User: The target is a thioredoxin-dependent peroxiredoxin from Clostridia: MIETGKKLPDFELLDDAGNTVTSEDLRGHKSILYFYPKDNTPGCTNEAVSFENAREELEKEGYQIIGVSKDSVDSHKRFKEKYLLNFTLLSDPELQLIKAMGVWVEKKMFGKKYFGVARTTFLIDENLKIDKVYPNVKPAGHGEEILKGIRSQQ

The starting design is an 88-residue minibinder: GLSEEEALARLKKDPDFRAFLLAIKRVMKSYMNFSDEEKEAVIEAVNERWRELARQNGFPPEYITDVTADQMDDEIIPVVNDFLREMQ

A model of the two together, with the target as the first chain:
Amino acid sequence: MIETGKKLPDFELLDDAGNTVTSEDLRGHKSILYFYPKDNTPGCTNEAVSFENAREELEKEGYQIIGVSKDSVDSHKRFKEKYLLNFTLLSDPELQLIKAMGVWVEKKMFGKKYFGVARTTFLIDENLKIDKVYPNVKPAGHGEEILKGIRSQQ
Amino acid sequence: GLSEEEALARLKKDPDFRAFLLAIKRVMKSYMNFSDEEKEAVIEAVNERWRELARQNGFPPEYITDVTADQMDDEIIPVVNDFLREMQ
Repeated sequence: MIETGKKLPDFELLDDAGNTVTSEDLRGHKSILYFYPKDNTPGCTNEAVSFENAREELEKEGYQIIGVSKDSVDSHKRFKEKYLLNFTLLSDPELQLIKAMGVWVEKKMFGKKYFGVARTTFLIDENLKIDKVYPNVKPAGHGEEILKGIRSQQ
Repeated sequence: GLSEEEALARLKKDPDFRAFLLAIKRVMKSYMNFSDEEKEAVIEAVNERWRELARQNGFPPEYITDVTADQMDDEIIPVVNDFLREMQ
């Protein structure tokens, strides 16, 4: 997992509308970059909705919200439409950014080893520097957790 | 005793395990709509059955681990589908 103080790795991904987004597009903006396993699952839906519930307040604090998963552009588009999400989702099916951030981890279920996304949130400053890492995120109420953390630093 | 790898190979041939996986797929169709108490009960039932099947197939006790609530929510269906594909 990439640590606080490191530079955000270079990336080039498509957003939910099919537009190219690069790491340099984040320069000059504060960003909440969160990584989740898969669209439309119960945990990932609760997490996305929690960010949407906090979105306007987070934007008042100067942060844009960006979600990342390995789902397709079309999956992200449908996920946003279904749950009325109004922040950017990036499609990373080739695991470009997910691996570069160190959040593609080995897991086990029923004796089977498999790889998956470690649910993790990064705060990125205007110079593409990782300012804070929230590892092992619990989905429920996470958007509010981030908002409280940002406000407590003021 | 068996190694974890040998026990896993045996598990993949167990028709009771296949039936368990299919039952998980069925319950997960409605799982998002369950109350917290109902979800907790499903997780316990899944883990109780998993522990039985793991012991039945010779898993060393230290390798019999529960499915977490997060795994139930977000990861169990792809894992179940991978198993079913391998067991065809």

Where do they meet?

Advisor: The site includes the target's Pro37 to Thr45 stretch, with Arg119 nearby, and its Lys107 to Tyr114 segment, where exposed Met109 and Phe110 sit among lysines. Hydrophobic residues from all four binder helices gather around Phe110, while helix 4 supplies most of the polar contacts. All structures and binding outcomes here are computational estimates, and none has been measured.

User: Each trial is compared with the best design so far, the template. The first puts tyrosine in place of Ile76 and methionine in place of Val79, on binder helix 4. Both original residues touch the target's Met109, with Ile76 also meeting Phe110 and Val79 meeting Tyr114. What happens?

Advisor: The pair is predicted to be harmless, with no gain, so the template stays. Tyr76 keeps only Met109, while Met79 retains both partners and adds the target's Lys112. Both side chains can still cover a hydrophobic surface, which may explain the tolerance.

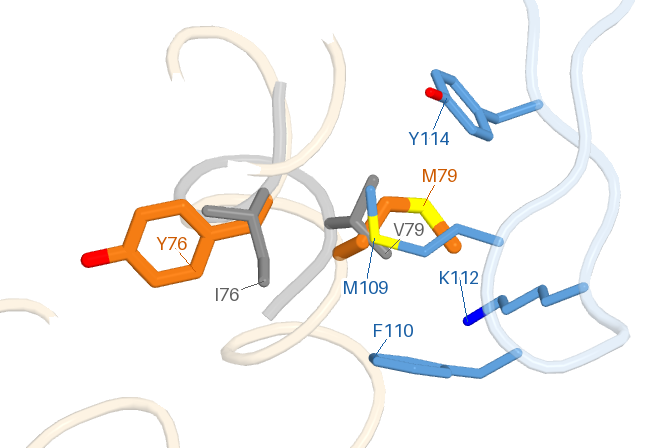
Methionine in place of Val79 and tyrosine in place of Ile76 are shown by the target's Met109, Phe110, Lys112 and Tyr114, with old side chains gray, new ones orange and target residues blue. Each close-up shows one of several predicted models, with close polar atoms joined by dashes; the text goes by what most predictions agree on, which may be fewer bonds.

User: What about methionine in place of Phe59, a loop residue against the target's Gly111, and phenylalanine in place of Glu86, which pairs with its Lys112 from helix 4?

Advisor: The ranking is essentially unchanged, and neither is kept. Met59 only grazes Gly111, and Phe86 finds no lasting partner. The lost salt bridge seems dispensable, perhaps because water competes for charges at the rim.

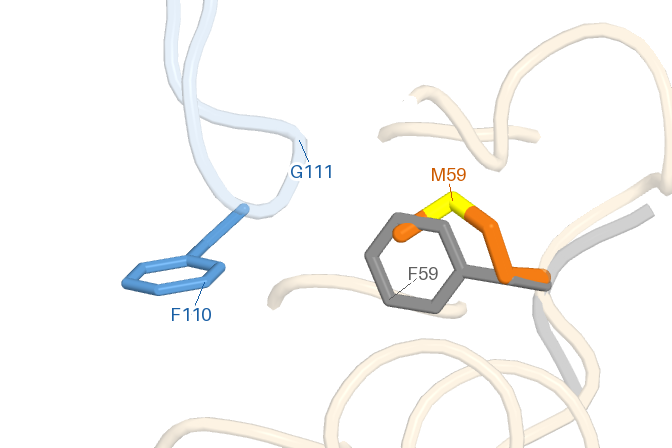
Methionine in place of Phe59 is shown near the target's Phe110 and Gly111.

User: Take lysine in place of Tyr63, a loop residue with no regular target contact, and glutamine in place of Glu75. From helix 4, that glutamate forms a salt bridge to the target's Lys107 and a hydrogen bond to its Tyr114.

Advisor: These come out level with the template, which stays. Gln75 hydrogen-bonds to both partners, while Lys63 brings a like charge near the target's Lys108. Hydrogen bonding may be enough at position 75, even without a charge.

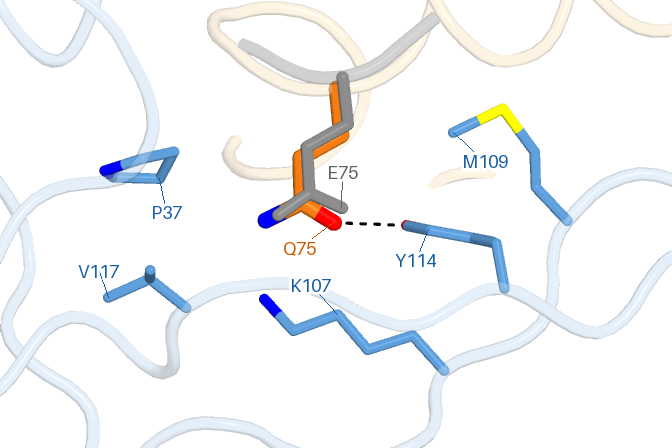
Glutamine in place of Glu75 is shown with the target's Lys107, Met109 and Tyr114.

User: How does the binder fare with arginine in place of both Met32 and Lys39? Met32, on helix 2, rests against the target's Pro42 and Thr45, while Lys39, on helix 3, has no stable contact.

Advisor: It ranks higher and becomes the template. Arg32 stays against Pro42 and hydrogen-bonds to the target's Tyr83 and Asn40 backbone, while Arg39 makes no steady contact. Arginine's long stem and polar tip plausibly suit this mixed surface, though the two replacements share the credit.

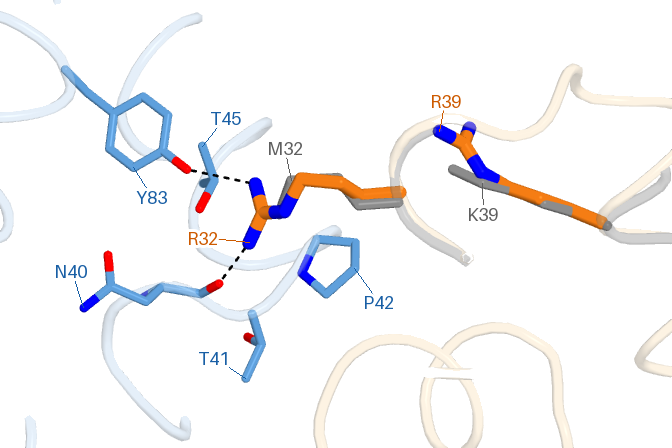
Arginines in place of Met32 and Lys39 are shown with the target's Asn40, Pro42, Thr45 and Tyr83.

User: Consider phenylalanine in place of Glu4 and glutamate in place of Gln71. Glu4, on helix 1, pairs with the target's Lys108. Gln71, on helix 4, touches the target's Met109 and hydrogen-bonds to its Tyr114 and Lys108 backbone.

Advisor: This ranks far lower and is dropped. Phe4 trades the salt bridge for contact with the target's Gly111, which the binder's Leu8 and Phe59 no longer reach. Glu71 loses both hydrogen bonds. Unlike glutamine, glutamate cannot donate one to a backbone carbonyl, a likely part of the cost.

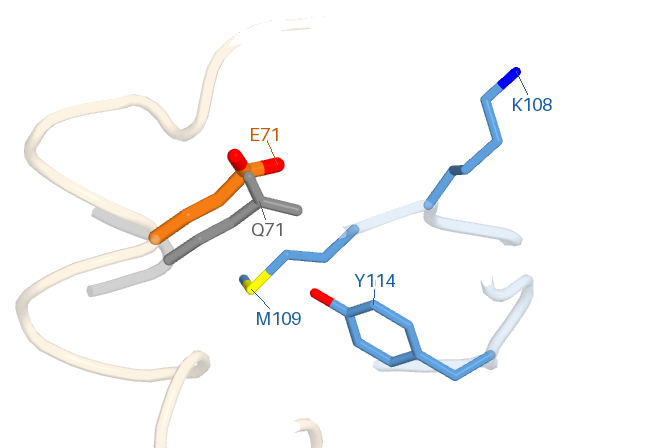
Glutamate in place of Gln71 is shown beside the target's Lys108, Met109 and Tyr114.

User: And asparagine in place of Asp70, with isoleucine in place of Glu75? On helix 4, Asp70 now just brushes the target's Pro139, while Glu75 bonds to its Lys107 and Tyr114.

Advisor: The combination is predicted to be very harmful, so the template stands. Asn70 remains marginal, and Ile75 touches the target's Met109 and Tyr114 without any polar bonds. The binder's Asp74 also loses its hydrogen bond to the target's Gly43 backbone. Since glutamine was tolerated at 75, lost hydrogen bonding is a likelier cause than lost charge.

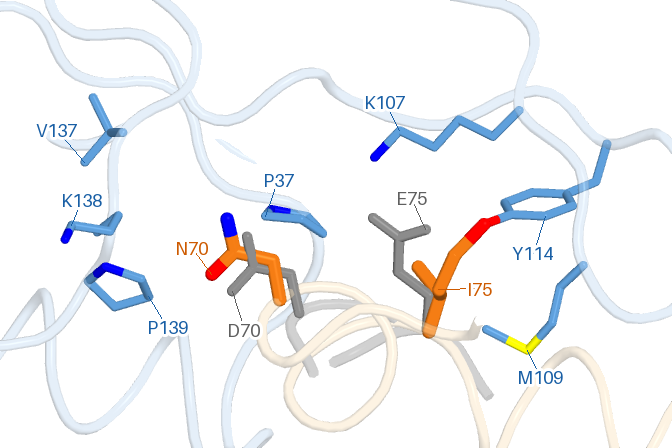
Isoleucine in place of Glu75 and asparagine in place of Asp70 are shown with the target's Lys107, Met109, Tyr114, Lys138 and Pro139.

User: What follows from lysine in place of Glu4, the partner of the target's Lys108, and leucine in place of Ile76, which lies against its Met109 and Phe110?

Advisor: The design ranks lower and is set aside. Leu76 preserves both contacts, but Lys4 loses the salt bridge, and the binder's Leu8 leaves the target's Gly111. Reversing a charge beside a lysine-rich segment is the more probable cause.

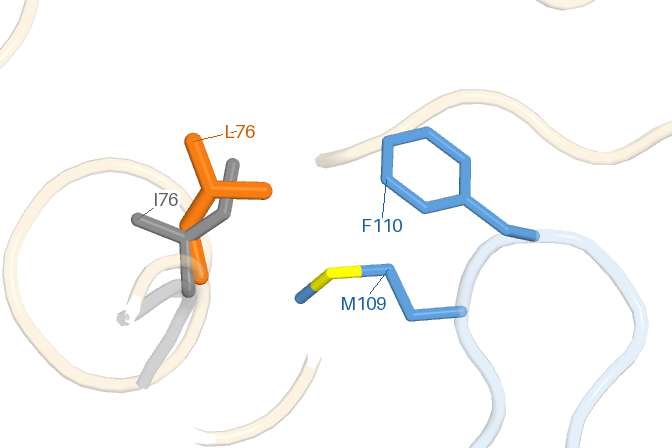
Leucine in place of Ile76 is shown against the target's Met109 and Phe110.

User: Suppose helix 4 has histidine in place of Gln71 and alanine in place of Val80. Gln71 bonds to the target's Tyr114 and Lys108 backbone, and Val80 skims its Phe110.

Advisor: That ranks much lower, and neither carries forward. His71 keeps the backbone bond but misses Tyr114, Ala80 loses touch with the target, and the binder's Arg32 gives up both hydrogen bonds. Glutamine may be particularly suited to bridging its two partners, although a smaller residue at 80 could also loosen the binder's packing.

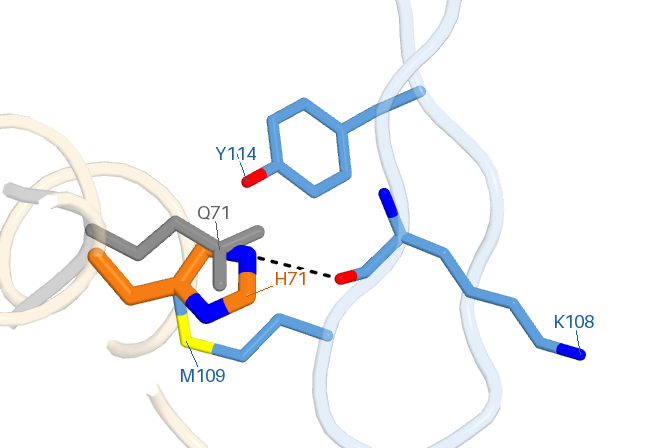
Histidine in place of Gln71 is shown beside the target's Lys108, Met109 and Tyr114.

User: How about tryptophan in place of Asp70 and tyrosine in place of Val80? The originals make only glancing contact with the target's Pro139 and Phe110, respectively.

Advisor: Together they are predicted to be harmful and are discarded. Trp70 settles against Pro139, while Tyr80 has no consistent target contact. The contacts do not explain the decline.

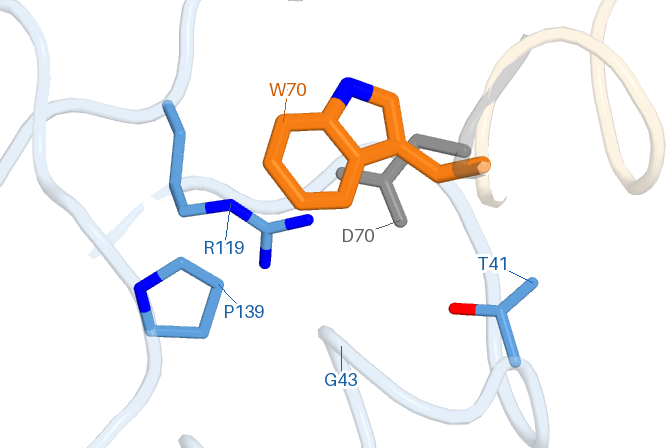
Tryptophan in place of Asp70 is shown near the target's Thr41, Gly43, Arg119 and Pro139, with the old binder laid onto the new pose.

User: Another trial has proline in place of Arg32 and leucine in place of Glu86. Arg32 touches the target's Pro42 and bonds to its Asn40 and Tyr83, while Glu86 pairs with its Lys112.

Advisor: The predicted effect is neutral, leaving the template as it is. Pro32 keeps only Pro42. Leu86 hardly reaches Lys112, which pairs with the binder's Asp82 instead. Arginine's hydrogen bonds therefore look optional at position 32.

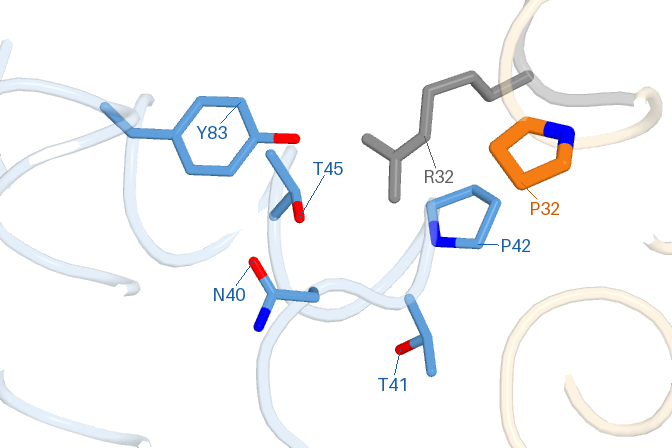
Proline in place of Arg32 is shown with the target's Asn40, Pro42, Thr45 and Tyr83.

User: What does tyrosine do in place of both Glu4 and Asp74? Glu4 pairs with the target's Lys108. Asp74, on helix 4, forms a salt bridge with the target's Arg119 and hydrogen-bonds to its Thr41 and the backbone of Gly43 and Cys44.

Advisor: This version ranks lower and is not retained. Tyr4 exchanges its salt bridge for a bond to the target's Gly111 backbone. Tyr74 lies against the target's Pro37, Lys38 and Thr41, with the whole polar network gone. A small carboxylate probably fits that cluster of donors better than a ring, though every design lacking Glu4 so far has also fallen.

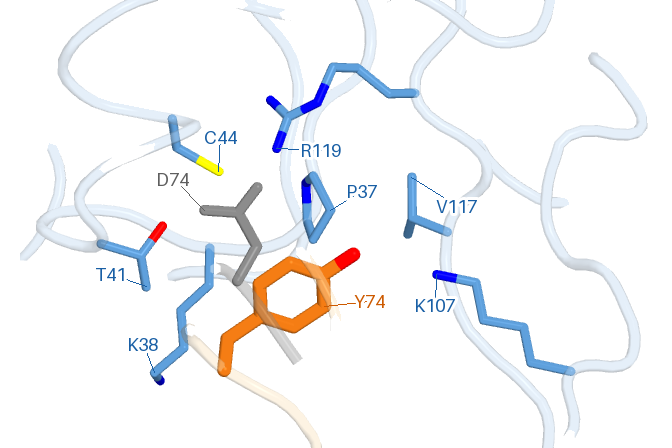
Tyrosine in place of Asp74 is shown among the target's Pro37, Lys38, Thr41, Cys44 and Arg119.

User: What about glycine in place of Ser30 on helix 2 and arginine in place of Ile43 on helix 3? Neither original has a steady target contact.

Advisor: The pair is predicted to be helpful and joins the template. Neither new residue engages the target, so the contacts offer no explanation. An effect on the binder's own shape is possible.

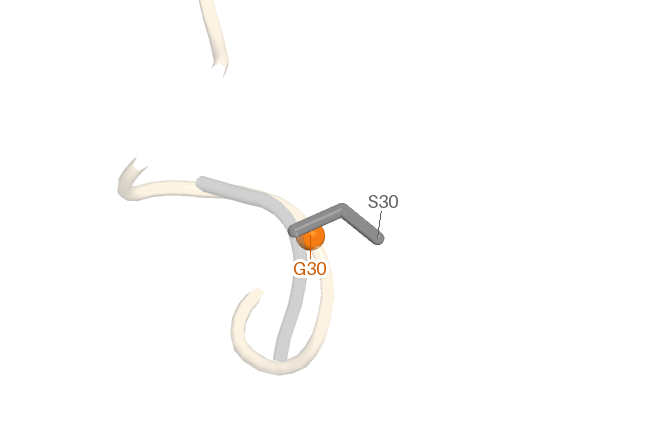
Glycine in place of Ser30 is shown with no target residue close enough to draw.

User: Take lysine in place of Arg39, which now grazes the target's Pro42 and Asn46, and alanine in place of Val79, which covers its Met109 and Tyr114.

Advisor: The ranking drops far lower, and both are rejected. Lys39 makes no lasting contact, Ala79 reaches only Met109, and the binder's Val67 loses Met109. With methionine tolerated at 79, alanine may simply be too small, though the change at 39 could contribute.

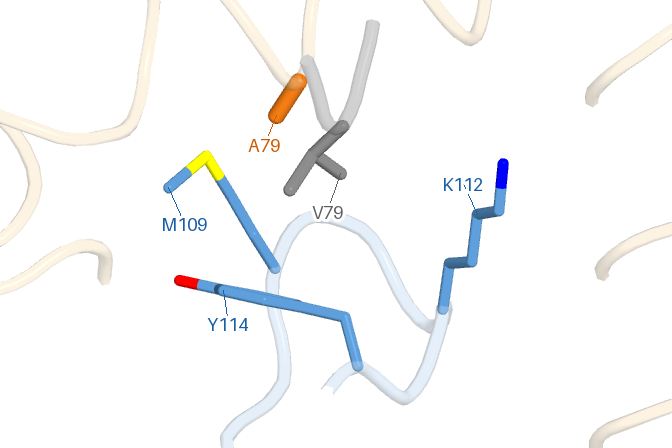
Alanine in place of Val79 is shown near the target's Met109, Lys112 and Tyr114.

User: And lysine in place of Arg39 again, with arginine in place of Val67, a loop residue against the target's Met109 and Phe110?

Advisor: This is predicted to be harmful, so the template holds. Lys39 again has no partner. Arg67 keeps both contacts, but the binder's Val46 loses Phe110. A charge may sit poorly in this hydrophobic cluster, or the loss of Arg39 may hurt in both trials.

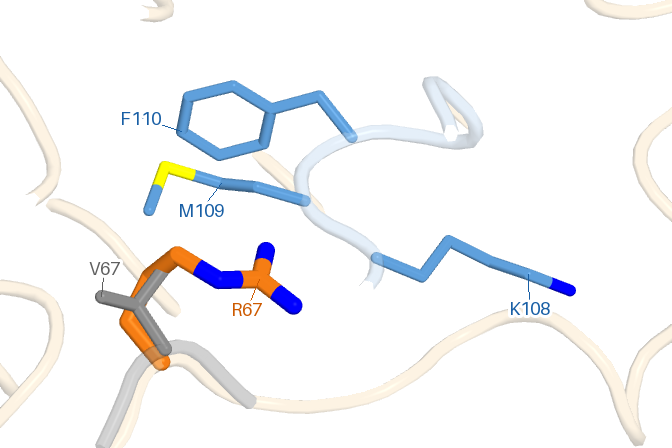
Arginine in place of Val67 is shown with the target's Lys108, Met109 and Phe110.

User: What happens with phenylalanine in place of Arg32, which bonds to the target's Asn40 and Tyr83, and aspartate in place of Pro78, a helix 4 residue without a regular contact?

Advisor: The design ranks higher and becomes the template. Phe32 lies across the target's Thr41, Pro42, Thr45 and Tyr83, and Asp78 forms a salt bridge with its Lys38. Broader packing, the new charge pair and removing a helix proline could each help.

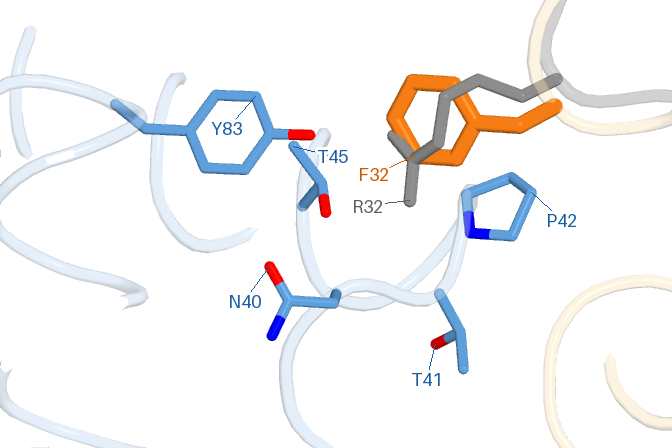
Phenylalanine in place of Arg32 is shown against the target's Thr41, Pro42, Thr45 and Tyr83.

User: Which design is best overall?

Advisor: That one, which ranks far higher than the start and has a confidently predicted interface. It carries Gly30, Phe32, Arg39, Arg43 and Asp78: GLSEEEALARLKKDPDFRAFLLAIKRVMKGYFNFSDEEREAVREAVNERWRELARQNGFPPEYITDVTADQMDDEIIDVVNDFLREMQ

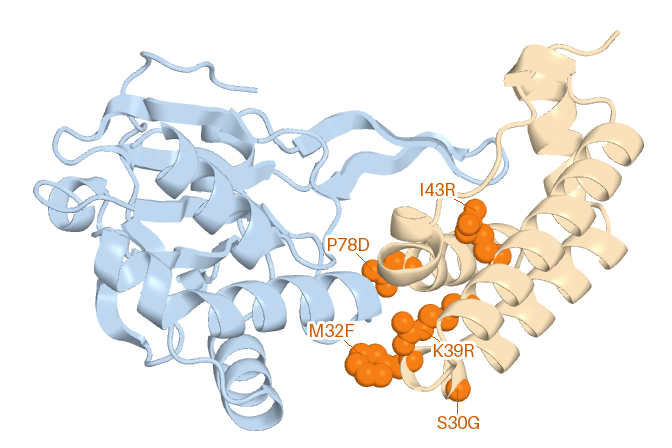
The final complex shows the target in pale blue, the binder in pale orange and side chains differing from the start as orange spheres.

User: What does this target want from a binder?

Advisor: The predictions favor a hydrophobic cradle for the target's Met109 and Phe110, built from the binder's Phe17, Phe20, Leu21, Ile24, Val46, Trp50, Val67, Ile76, Val79 and Phe83. On helix 4, they favor Gln71 bridging the target's Lys108 backbone and Tyr114, Asp74 engaging its Thr41 to Cys44 stretch and Arg119, and glutamate or glutamine at 75.

The best design also has an aromatic ring at 32 against the target's Pro42, and the acids Glu4 and Asp78 facing its Lys108 and Lys38. Gly30, Arg39 and Arg43 are worth keeping despite their unclear roles, whereas Glu86 appears expendable.

The predictions argue against removing the acid at 4 or 74, replacing Gln71, making 75 nonpolar, shrinking 79 or charging 67. Every replacement came paired with another, so these preferences remain inferences.